Mutations in an antibody Fv against a WXG100 protein

The target is a WXG100 family type VII secretion target from Actinomycetota: MCAPPFHRHTVAMQGGCHVLHAVMVISANLVNTTNLLDGAIADLERSIARSGWAGPARIAYDDVATEFRSRLIALVTRAQSLG

The starting Fv follows, each chain numbered sequentially (H: marks heavy-chain residues, L: light-chain residues, and target residues have no prefix): VH: EVQLQESGPSLVKPSQTLSLTCSVTGDSVTRFYLSWIRKFPGNKLEYMGYIFLLGETYYHPSLKSRISITRDTSKNQYYLQLNSVTTEDTATYYCARGGGYYWGQGTSVTVSS VL: DIVLTQSPATLSVTPGDSVSLSCRASQSVTKSLHWYQQKSHESPRLLIKYASVLQSGIPSRFSGSGSGTDFTLSINSVETEDFGMYFCQQTYLLPYTFGGGTKLEIK

Co-folded model of the target and the binder:
């Protein structure tokens, strides 16, 4: 949808196009970060399962990690809806 | 061990508001965000939304105009309110820890005249 | 929305058989795919997180594999307590979605 700035008669459209580009770059960076985090979480979860770690501290880790990741997903979803 | 228990009416008339409560009991409470999920007849599951520890909510887009998820931390309870129900809202309703880590028992709700 | 397609819809087996249940996503969900079991008159129980991480208290005859769009739940030597519904769920993007389920039933 964003064309390169070839026509100068649409300054407001050029401004909106630059904002859309920035949102797409931020969204891609957020997706890449979430994908890396998913990989790290999967590896960490595997290690934790093999160790047999359990109890209140493990439960607290699960809760914190789950909400943190869910907040990142909410940001990605919001950013993508702008694009 | 933390336990989740849904409660509320089993029968609601069309156009009314469905109100459900999720009660949390156990030694370790309320360090997790809470989701609402429903299971339709025919085993279709729908993720309805959540409420985070700081109170921020998410609602499924198809429900966004009708749904409210709230909580009362002094009572260790979470609430689901669904306005203007139709027979298509007939389902078993679950509250769940996080995105689905641990589910309550579920409560069956029929929407019928 | 990300669609999860589970197959087969019904799987009839004799105890002792080994089985595989499929979940396919309409786009990549990386490893953010989880498996649940729901027996008659019970709530869903988490079996496997992140495609392959077996949860505490789940028998080792259960395993999961896959990444991206194609995922498998395997049960080595099905036992009578394993009959019921199995659902996959993705938590890669909102709205989170579930597959339609596979019913594992006695032959």
């Amino acid at each position: 949808m964003c064309a390169p700035p070839f026509h100068r008669h649409t300054v407001a459209m050029q401004g909106g196009c630059h904002v859309l580009h920035a949102v797409m770059v931020i969204s891609a960076n957020l997706v890449n970060t979430t994908n890396l985090l998913d990989g790290a979480i999967a590896d960490l979860e595997r290690s934790i399962a093999r160790s047999g770690w359990a109890g209140p501290a493990r439960i607290a880790y699960d809760d914190v990690a789950t909400e943190f990741r869910s907040r990142l997903i909410a940001l990605v979803t919001r950013a993508q809806s702008l694009g | 061990e933390v336990q989740l228990q849904e409660s509320g009416p089993s029968l609601v008339k069309p156009s009314q508001t469905l109100s459900l409560t999720c009660s949390v009991t156990g030694d370790s409470v309320t360090r997790f965000y809470l989701s609402w999920i429903r299971k339709f007849p025919g085993n279709k599951l729908e993720y309805m939304g959540y409420i985070f520890l700081l109170g921020e909510t998410y609602y499924h887009p198809s429900l966004k105009s009708r749904i409210s998820i709230t909580r009362d931390t002094s009572k260790n309870q979470y609430y689901l309110q669904l306005n203007s129900v139709t027979t298509e809202d007939t389902a078993t309703y679950y509250c769940a820890r996080g995105g689905g880590y641990y589910w309550g028992q579920g409560t069956s709700v029929t929407v019928s005249s | 929305d990300i669609v999860l397609t589970q197959s087969p819809a019904t799987l009839s087996v004799t105890p002792g058989d080994s089985v595989s249940l499929s979940c396919r996503a309409s786009q990549s969900v990386t490893k953010s795919l989880h498996w649940y079991q729901q027996k008659s008159h019970e709530s869903p129980r988490l079996l496997i997180k992140y495609a392959s991480v077996l949860q505490s208290g789940i028998p080792s005859r259960f395993s999961g594999s896959g990444s991206g769009t194609d995922f498998t739940l395997s049960i080595n030597s099905v036992e009578t307590e394993d009959f019921g519904m199995y659902f996959c769920q993705q938590t890669y993007l909102l709205p989170y979605t579930f597959g339609g389920g596979t019913k594992l039933e006695i032959k």

All structures and binding effects described here were predicted, and none was measured.

1. The first mutant had histidine in place of H:Arg31 and asparagine in place of H:Tyr33, both in CDR-H1, and arginine in place of L:Tyr50 in CDR-L2. H:Arg31 had grazed Asp63, H:Tyr33 had lain against Thr66, Glu67 and Ser70, hydrogen-bonding to the last, and L:Tyr50 had covered Ile41 and Ala42. It ranked far worse than the starting design, which remained the reference. No reliable pose emerged, perhaps because two broad aromatic contacts were removed together.

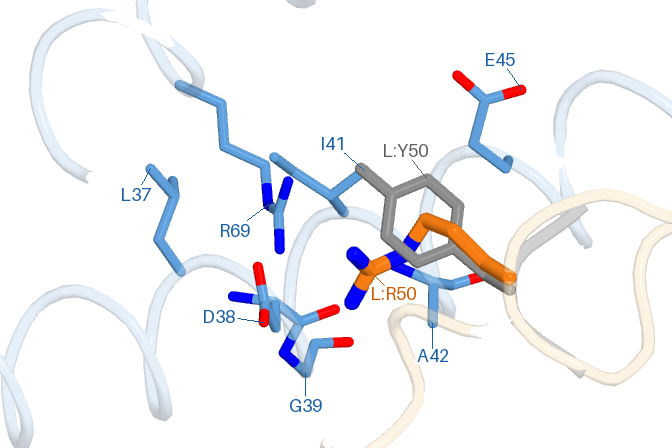
Arginine in place of L:Tyr50, laid onto the reference pose near Ile41 and Ala42, with the old side chain gray, the new one orange and the target blue. Throughout, dashed lines are the polar contacts of just the one model drawn; the text goes by what most predictions agree on, which may be fewer bonds.

2. Isoleucine in place of L:Lys31 (CDR-L1) removed a side chain that had rested on Ala42, close to the like charge of Arg46. Computed binding went up, and this mutant became the reference. The isoleucine packed against Asp38. Relief of repulsion from Arg46 probably contributed.

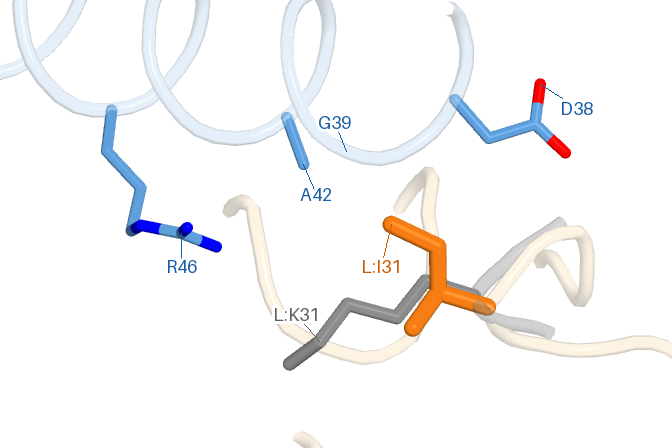
Isoleucine in place of L:Lys31, with Asp38, Ala42 and Arg46.

3. Arginine in place of H:Tyr50 (CDR-H2) accompanied tyrosine in place of L:Thr30 and threonine in place of L:Ser32 (CDR-L1). H:Tyr50 had brushed Ser70 and Ala74, L:Thr30 had brushed Asn35 and Asp38, and L:Ser32 had hydrogen-bonded to Asp38 and Arg69. The mutant scored far below the reference and was discarded. Its placement was uncertain, leaving crowding by the larger CDR-L1 residues as only a conjecture.

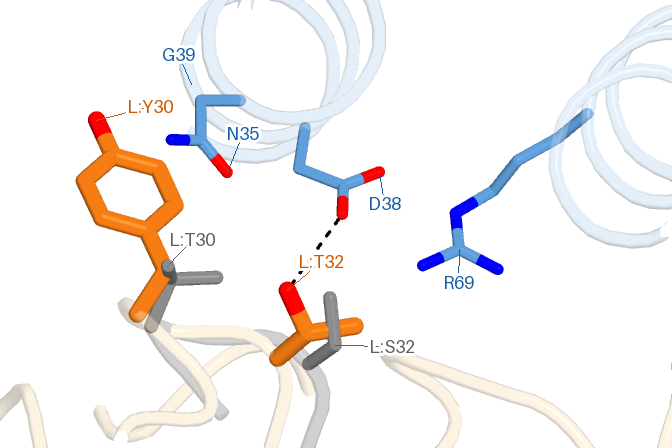
Tyrosine in place of L:Thr30 and threonine in place of L:Ser32, near Asn35, Asp38 and Arg69.

4. This mutant combined isoleucine in place of H:Phe52 (CDR-H2), asparagine in place of H:Tyr101 (CDR-H3) and aspartate in place of L:Thr91 (CDR-L3). The phenylalanine had contacted Glu67, Ser70 and Arg71, the tyrosine had met Thr66, and the threonine had hydrogen-bonded to Arg69 through side chain and backbone. The set was predicted to stabilize the complex, and all three mutations were carried forward. L:Asp91 kept the backbone bond and formed a salt bridge with Arg69, a plausible source of gain. H:Ile52 still met Glu67 and Arg71, while H:Asn101 only skimmed Arg58 and Asp62. H:Val2 and H:Tyr102 settled onto Ile59, although H:Tyr33 lost its bond to Ser70.

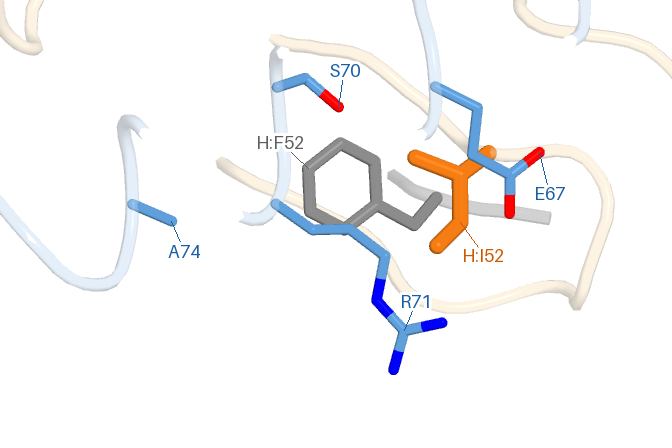
Isoleucine in place of H:Phe52, with Glu67, Ser70 and Arg71.

5. Arginine in place of L:Ile31 came with threonine in place of L:Val53 (CDR-L2) and glutamine in place of L:Leu93 (CDR-L3). The isoleucine had touched Asp38, the valine Ala42, Glu45 and Arg46, and the leucine Thr77. Computed binding went down, and the reference stood. L:Arg31 gained a salt bridge to Asp43 and a hydrogen bond to the Gly39 backbone, but L:Thr53 packed only on Arg46, L:Gln93 made glancing contacts, and L:Leu94 lost its backbone bond to Thr77. The new polar bonds apparently did not repay the lost packing.

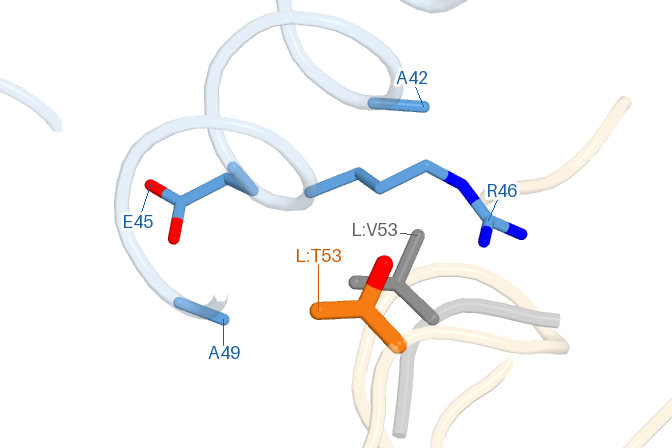
Threonine in place of L:Val53, with Ala42, Glu45 and Arg46.

6. Glutamine in place of H:Tyr50 and arginine in place of H:Leu54 (CDR-H2) were joined by leucine in place of L:Val53. The tyrosine had packed on Ser70, H:Leu54 had grazed Glu67 and Arg71, and the valine had spanned Ala42, Glu45 and Arg46. This mutant ranked far worse and was dropped. H:Gln50 hydrogen-bonded to Ser70, but H:Arg54 pressed against Arg71, a likely repulsion. L:Leu53 no longer packed on Glu45, and L:Ser52 lost its bond to Arg46.

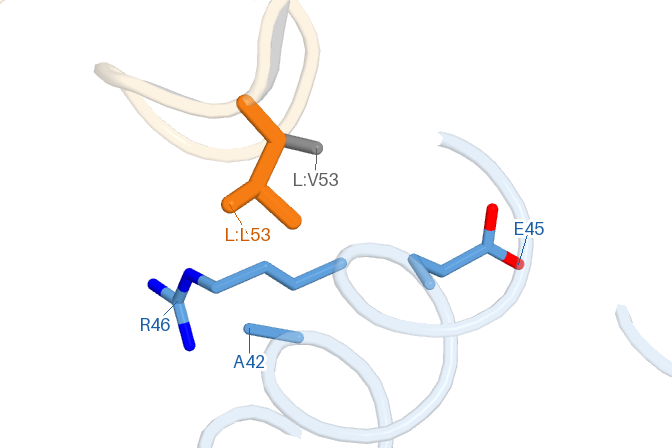
Leucine in place of L:Val53, with Ala42, Glu45 and Arg46.

7. The mutations were leucine in place of H:Tyr33, serine in place of H:Leu53 (CDR-H2) and leucine in place of L:Tyr92 (CDR-L3). H:Tyr33 had covered Thr66, Glu67 and Ser70, H:Leu53 had packed on Glu67 and bonded to it through the backbone, and L:Tyr92 had lightly touched Val31, Asn35, Arg69 and Ile73. The mutant scored below the reference, which was retained. H:Ser53 added a hydrogen bond to Glu67 and L:Leu92 stayed peripheral, but H:Leu33 scarcely reached the tyrosine's partners. Thinner packing may explain the decline, along with H:Asp27 now lying near the like charge of Asp63.

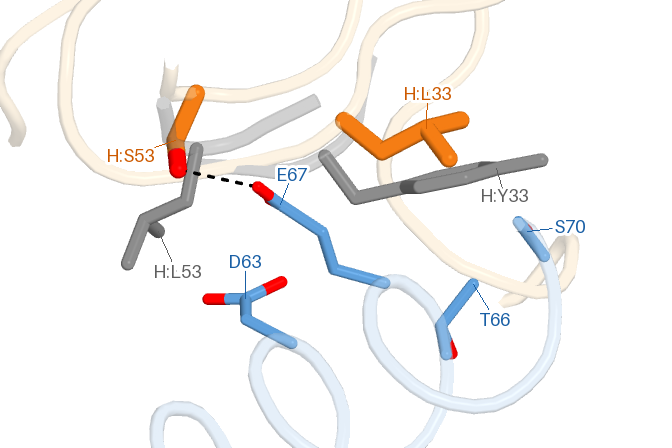
Leucine in place of H:Tyr33 and serine in place of H:Leu53, near Thr66, Glu67 and Ser70.

8. Methionine in place of H:Ile52 altered a residue lying against Glu67 and Arg71. Computed binding was essentially unchanged, and isoleucine stayed. Methionine met the same partners, and H:Tyr33 regained its bond to Ser70. Either nonpolar side chain seemed able to cover the aliphatic stems of these charged residues.

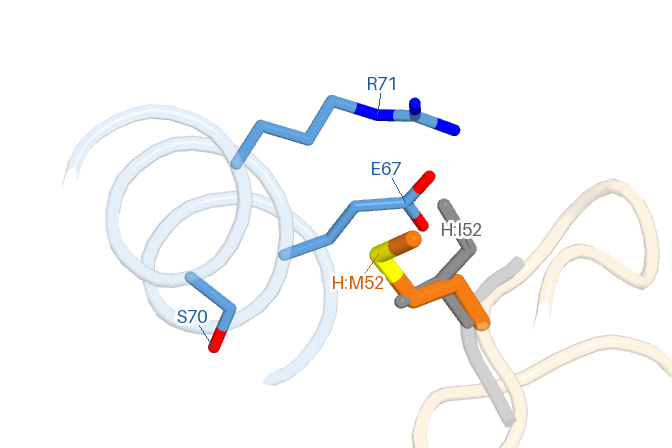
Methionine in place of H:Ile52, with Glu67, Ser70 and Arg71.

9. Threonine in place of H:Tyr33, leucine in place of L:Tyr50 and methionine in place of L:Tyr96 (CDR-L3) removed three rings. The first had covered Thr66, Glu67 and Ser70, the second had packed on Asp38, Ile41 and Ala42 while hydrogen-bonding to Arg69, and the third had met Ile73. Computed binding fell steeply, and none was kept. H:Thr33 traded its packing for a bond to Glu67, L:Leu50 kept its packing but could not bond to Arg69, and L:Met96 found no stable partner. Arg69 also lost hydrogen bonds from L:Ser32 and the L:Asp91 backbone, which probably added to the cost.

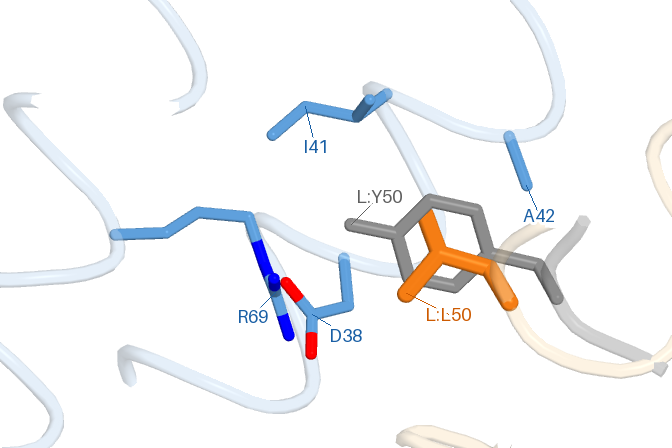
Leucine in place of L:Tyr50, with Asp38, Ile41, Ala42 and Arg69.

10. Glutamine in place of L:Asp91 neutralized a residue that had held Arg69 by a salt bridge and a backbone hydrogen bond. The mutation was predicted to destabilize the complex, so aspartate remained. The backbone bond survived, but the salt bridge vanished and H:Tyr33 slipped off Glu67. This suggested that the negative charge itself mattered.

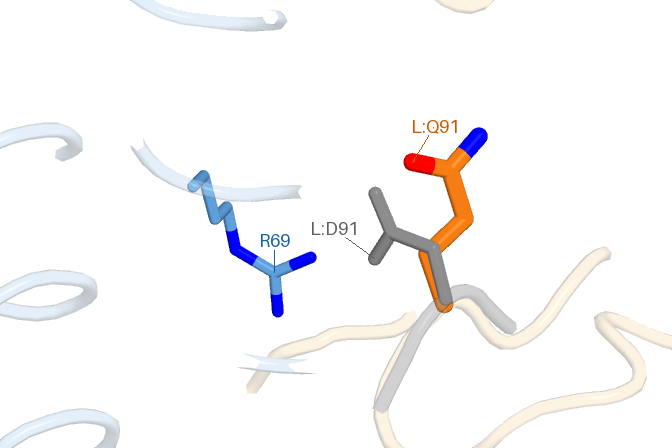
Glutamine in place of L:Asp91, facing Arg69.

11. Tyrosine in place of H:Asn101 restored the starting residue where asparagine had only skimmed Arg58 and Asp62. The mutant ranked far worse and was set aside. The ring packed on Ile59 and Asp62 and hydrogen-bonded to the latter, yet H:Val2 lost its packing on Ile59, H:Phe32 on Asp63 and H:Tyr33 on Glu67. The bulky residue seemed to gain its contacts by unseating the rest of the heavy chain.

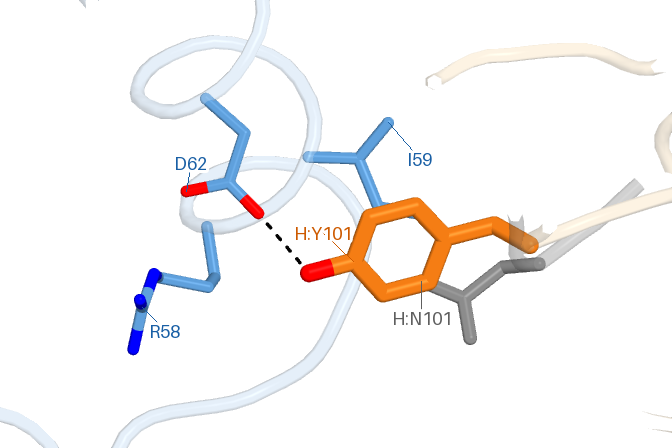
Tyrosine in place of H:Asn101, near Arg58, Ile59 and Asp62, with the earlier binder laid onto the new pose.

12. Lysine in place of H:Gly98 (CDR-H3) was combined with isoleucine in place of L:Val53 and valine in place of L:Ser56 (CDR-L2). The glycine had grazed Asp62, Asp63 and Thr66, L:Val53 had packed on Ala42, Glu45 and Arg46, and the serine had brushed Ala49. The result scored far below the reference and was not adopted. Both light-chain replacements kept their partners. H:Lys98 lay on Thr66 without forming a salt bridge, and heavy-chain packing on Ile59 and Asp63 was reduced, suggesting too little room for a long side chain.

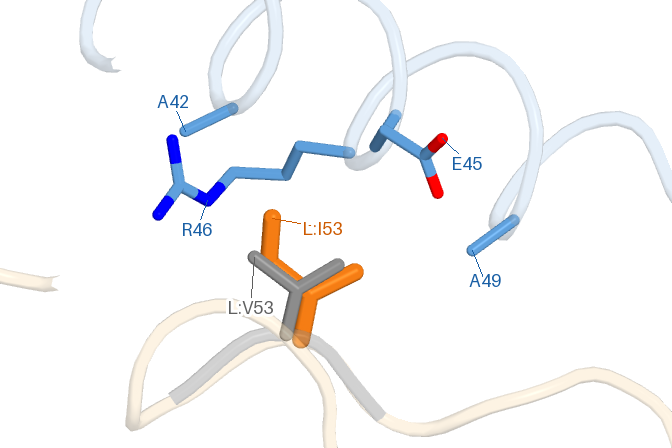
Isoleucine in place of L:Val53, with Ala42, Glu45, Arg46 and Ala49.

13. This mutant had lysine in place of H:Arg97 and methionine in place of H:Tyr102 (CDR-H3), plus glutamine in place of L:Asp91. Both heavy-chain residues had packed on Ile59, with H:Arg97 salt-bridged to Asp63 and L:Asp91 to Arg69. Computed binding went down sharply, and the reference held. No trustworthy pose was found. The glutamine had been unfavorable alone, and disturbing the Ile59 patch may have compounded its effect.

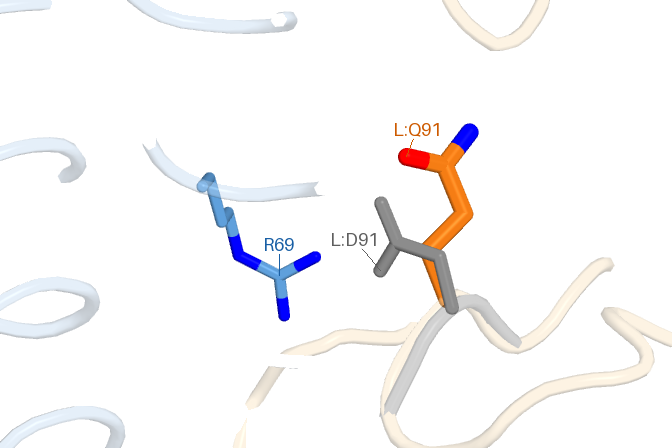
Glutamine in place of L:Asp91, laid onto the reference pose beside Arg69.

14. Isoleucine in place of H:Leu53 accompanied serine in place of framework residue L:Lys49 and lysine in place of L:Leu93. H:Leu53 had packed on Glu67 and bonded to it through the backbone, L:Lys49 had formed a salt bridge with Glu45, and L:Leu93 had rested on Thr77. The mutant ranked far worse and was abandoned. Without a dependable pose the cause was unclear, though serine could not have preserved the salt bridge.

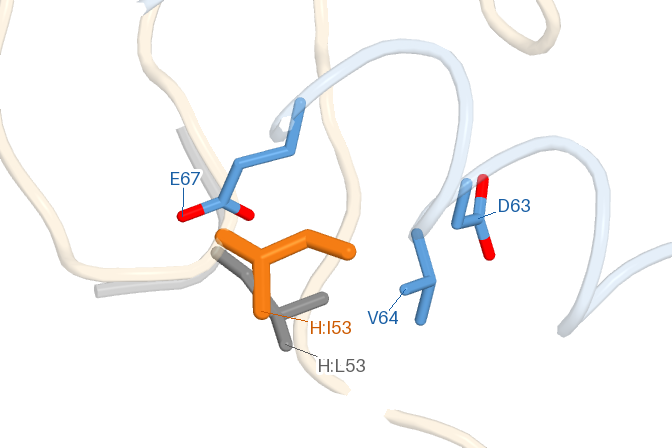
Isoleucine in place of H:Leu53, laid onto the reference pose near Asp63, Val64 and Glu67.

15. Serine in place of H:Gly99 (CDR-H3) came with alanine in place of L:Ser32 and arginine in place of L:Tyr92. The glycine backbone had hydrogen-bonded to Asp62 and Thr66, L:Ser32 had bonded to Asp38 and Arg69, and the tyrosine had brushed Val31, Asn35, Arg69 and Ile73. Scoring above the reference, this mutant replaced it. H:Ser99 kept both backbone bonds and added a side-chain bond to Asp62. L:Ala32 gave up the serine's bonds, and L:Arg92 made only light contacts. The added bond may have helped, but no mutation was tested alone.

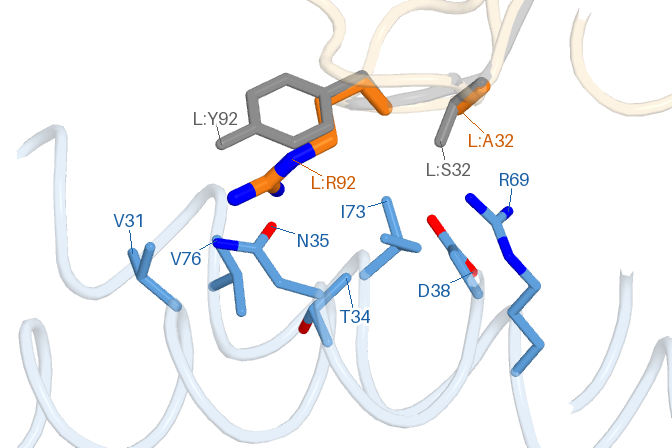
Arginine in place of L:Tyr92 and alanine in place of L:Ser32, near Asn35, Asp38, Arg69 and Ile73.

16. Histidine in place of H:Phe32 (CDR-H1) changed a ring that had packed on Asp63. The mutant ranked about level with the reference, and phenylalanine was kept. Histidine only grazed Asp63, suggesting that close packing here contributed little.

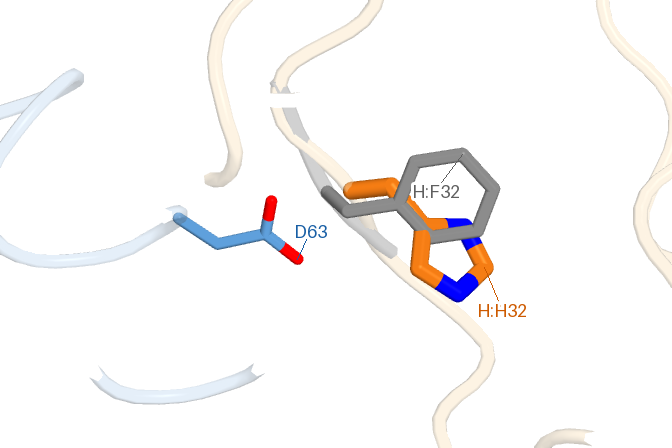
Histidine in place of H:Phe32, beside Asp63.

17. Threonine in place of H:Tyr33, valine in place of H:Arg97 and glutamate in place of L:Tyr50 were introduced together. H:Tyr33 had covered Thr66, Glu67 and Ser70, H:Arg97 had engaged Ile59 and Asp63, and L:Tyr50 had packed on Asp38, Ile41 and Ala42 and bonded to Arg69. The set was predicted to destabilize the complex severely and was rejected. No reliable pose remained, plausibly because two rings and a salt bridge were removed while an acid was placed near Asp38.

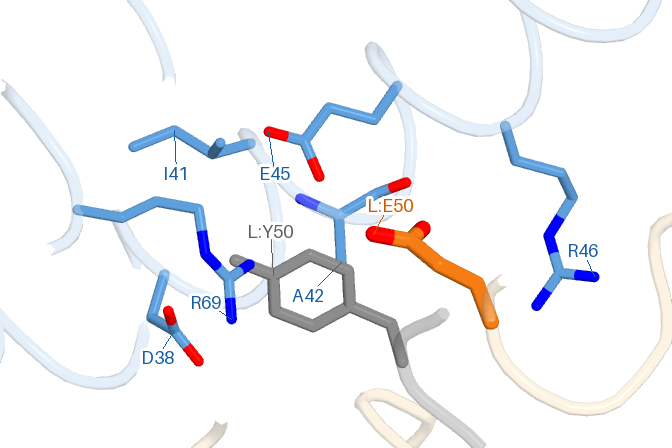
Glutamate in place of L:Tyr50, near Asp38, Ile41, Ala42 and Arg69.

Mutant 15 was the best design overall, ranking far better than the start, with a confidently predicted interface. It carried H:Ile52, H:Ser99, H:Asn101, L:Ile31, L:Ala32, L:Asp91 and L:Arg92: VH: EVQLQESGPSLVKPSQTLSLTCSVTGDSVTRFYLSWIRKFPGNKLEYMGYIILLGETYYHPSLKSRISITRDTSKNQYYLQLNSVTTEDTATYYCARGSGNYWGQGTSVTVSS VL: DIVLTQSPATLSVTPGDSVSLSCRASQSVTIALHWYQQKSHESPRLLIKYASVLQSGIPSRFSGSGSGTDFTLSINSVETEDFGMYFCQQDRLLPYTFGGGTKLEIK

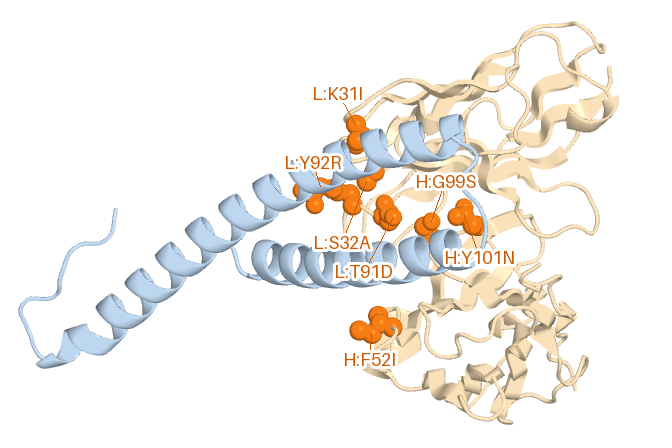
The final complex, with the target pale blue, the binder pale orange and the side chains that differ from the start as orange spheres.

Against this helical surface, the predictions favored matched charges set among close packing. Single mutations supported aspartate at L:91 opposite Arg69, isoleucine over lysine at L:31 near Arg46, and asparagine over bulky tyrosine at H:101. Position H:52 accepted isoleucine or methionine, and H:32 phenylalanine or histidine.

Evidence from combined mutations was less specific. It favored keeping H:Tyr33 over Thr66, Glu67 and Ser70, L:Tyr50 over Ile41 and Ala42, and L:Tyr96 on Ile73. It also favored the salt bridges from H:Arg97 to Asp63 and from L:Lys49 to Glu45, small residues at H:98 and H:99, valine at L:53 and leucine at L:93. The final model further paired H:Glu56 with Arg71. The predictions argued for avoiding positive charge beside Arg46 or Arg71, bulk that displaces the heavy chain from Ile59 and Asp63, and polar bonds gained at the expense of broad packing.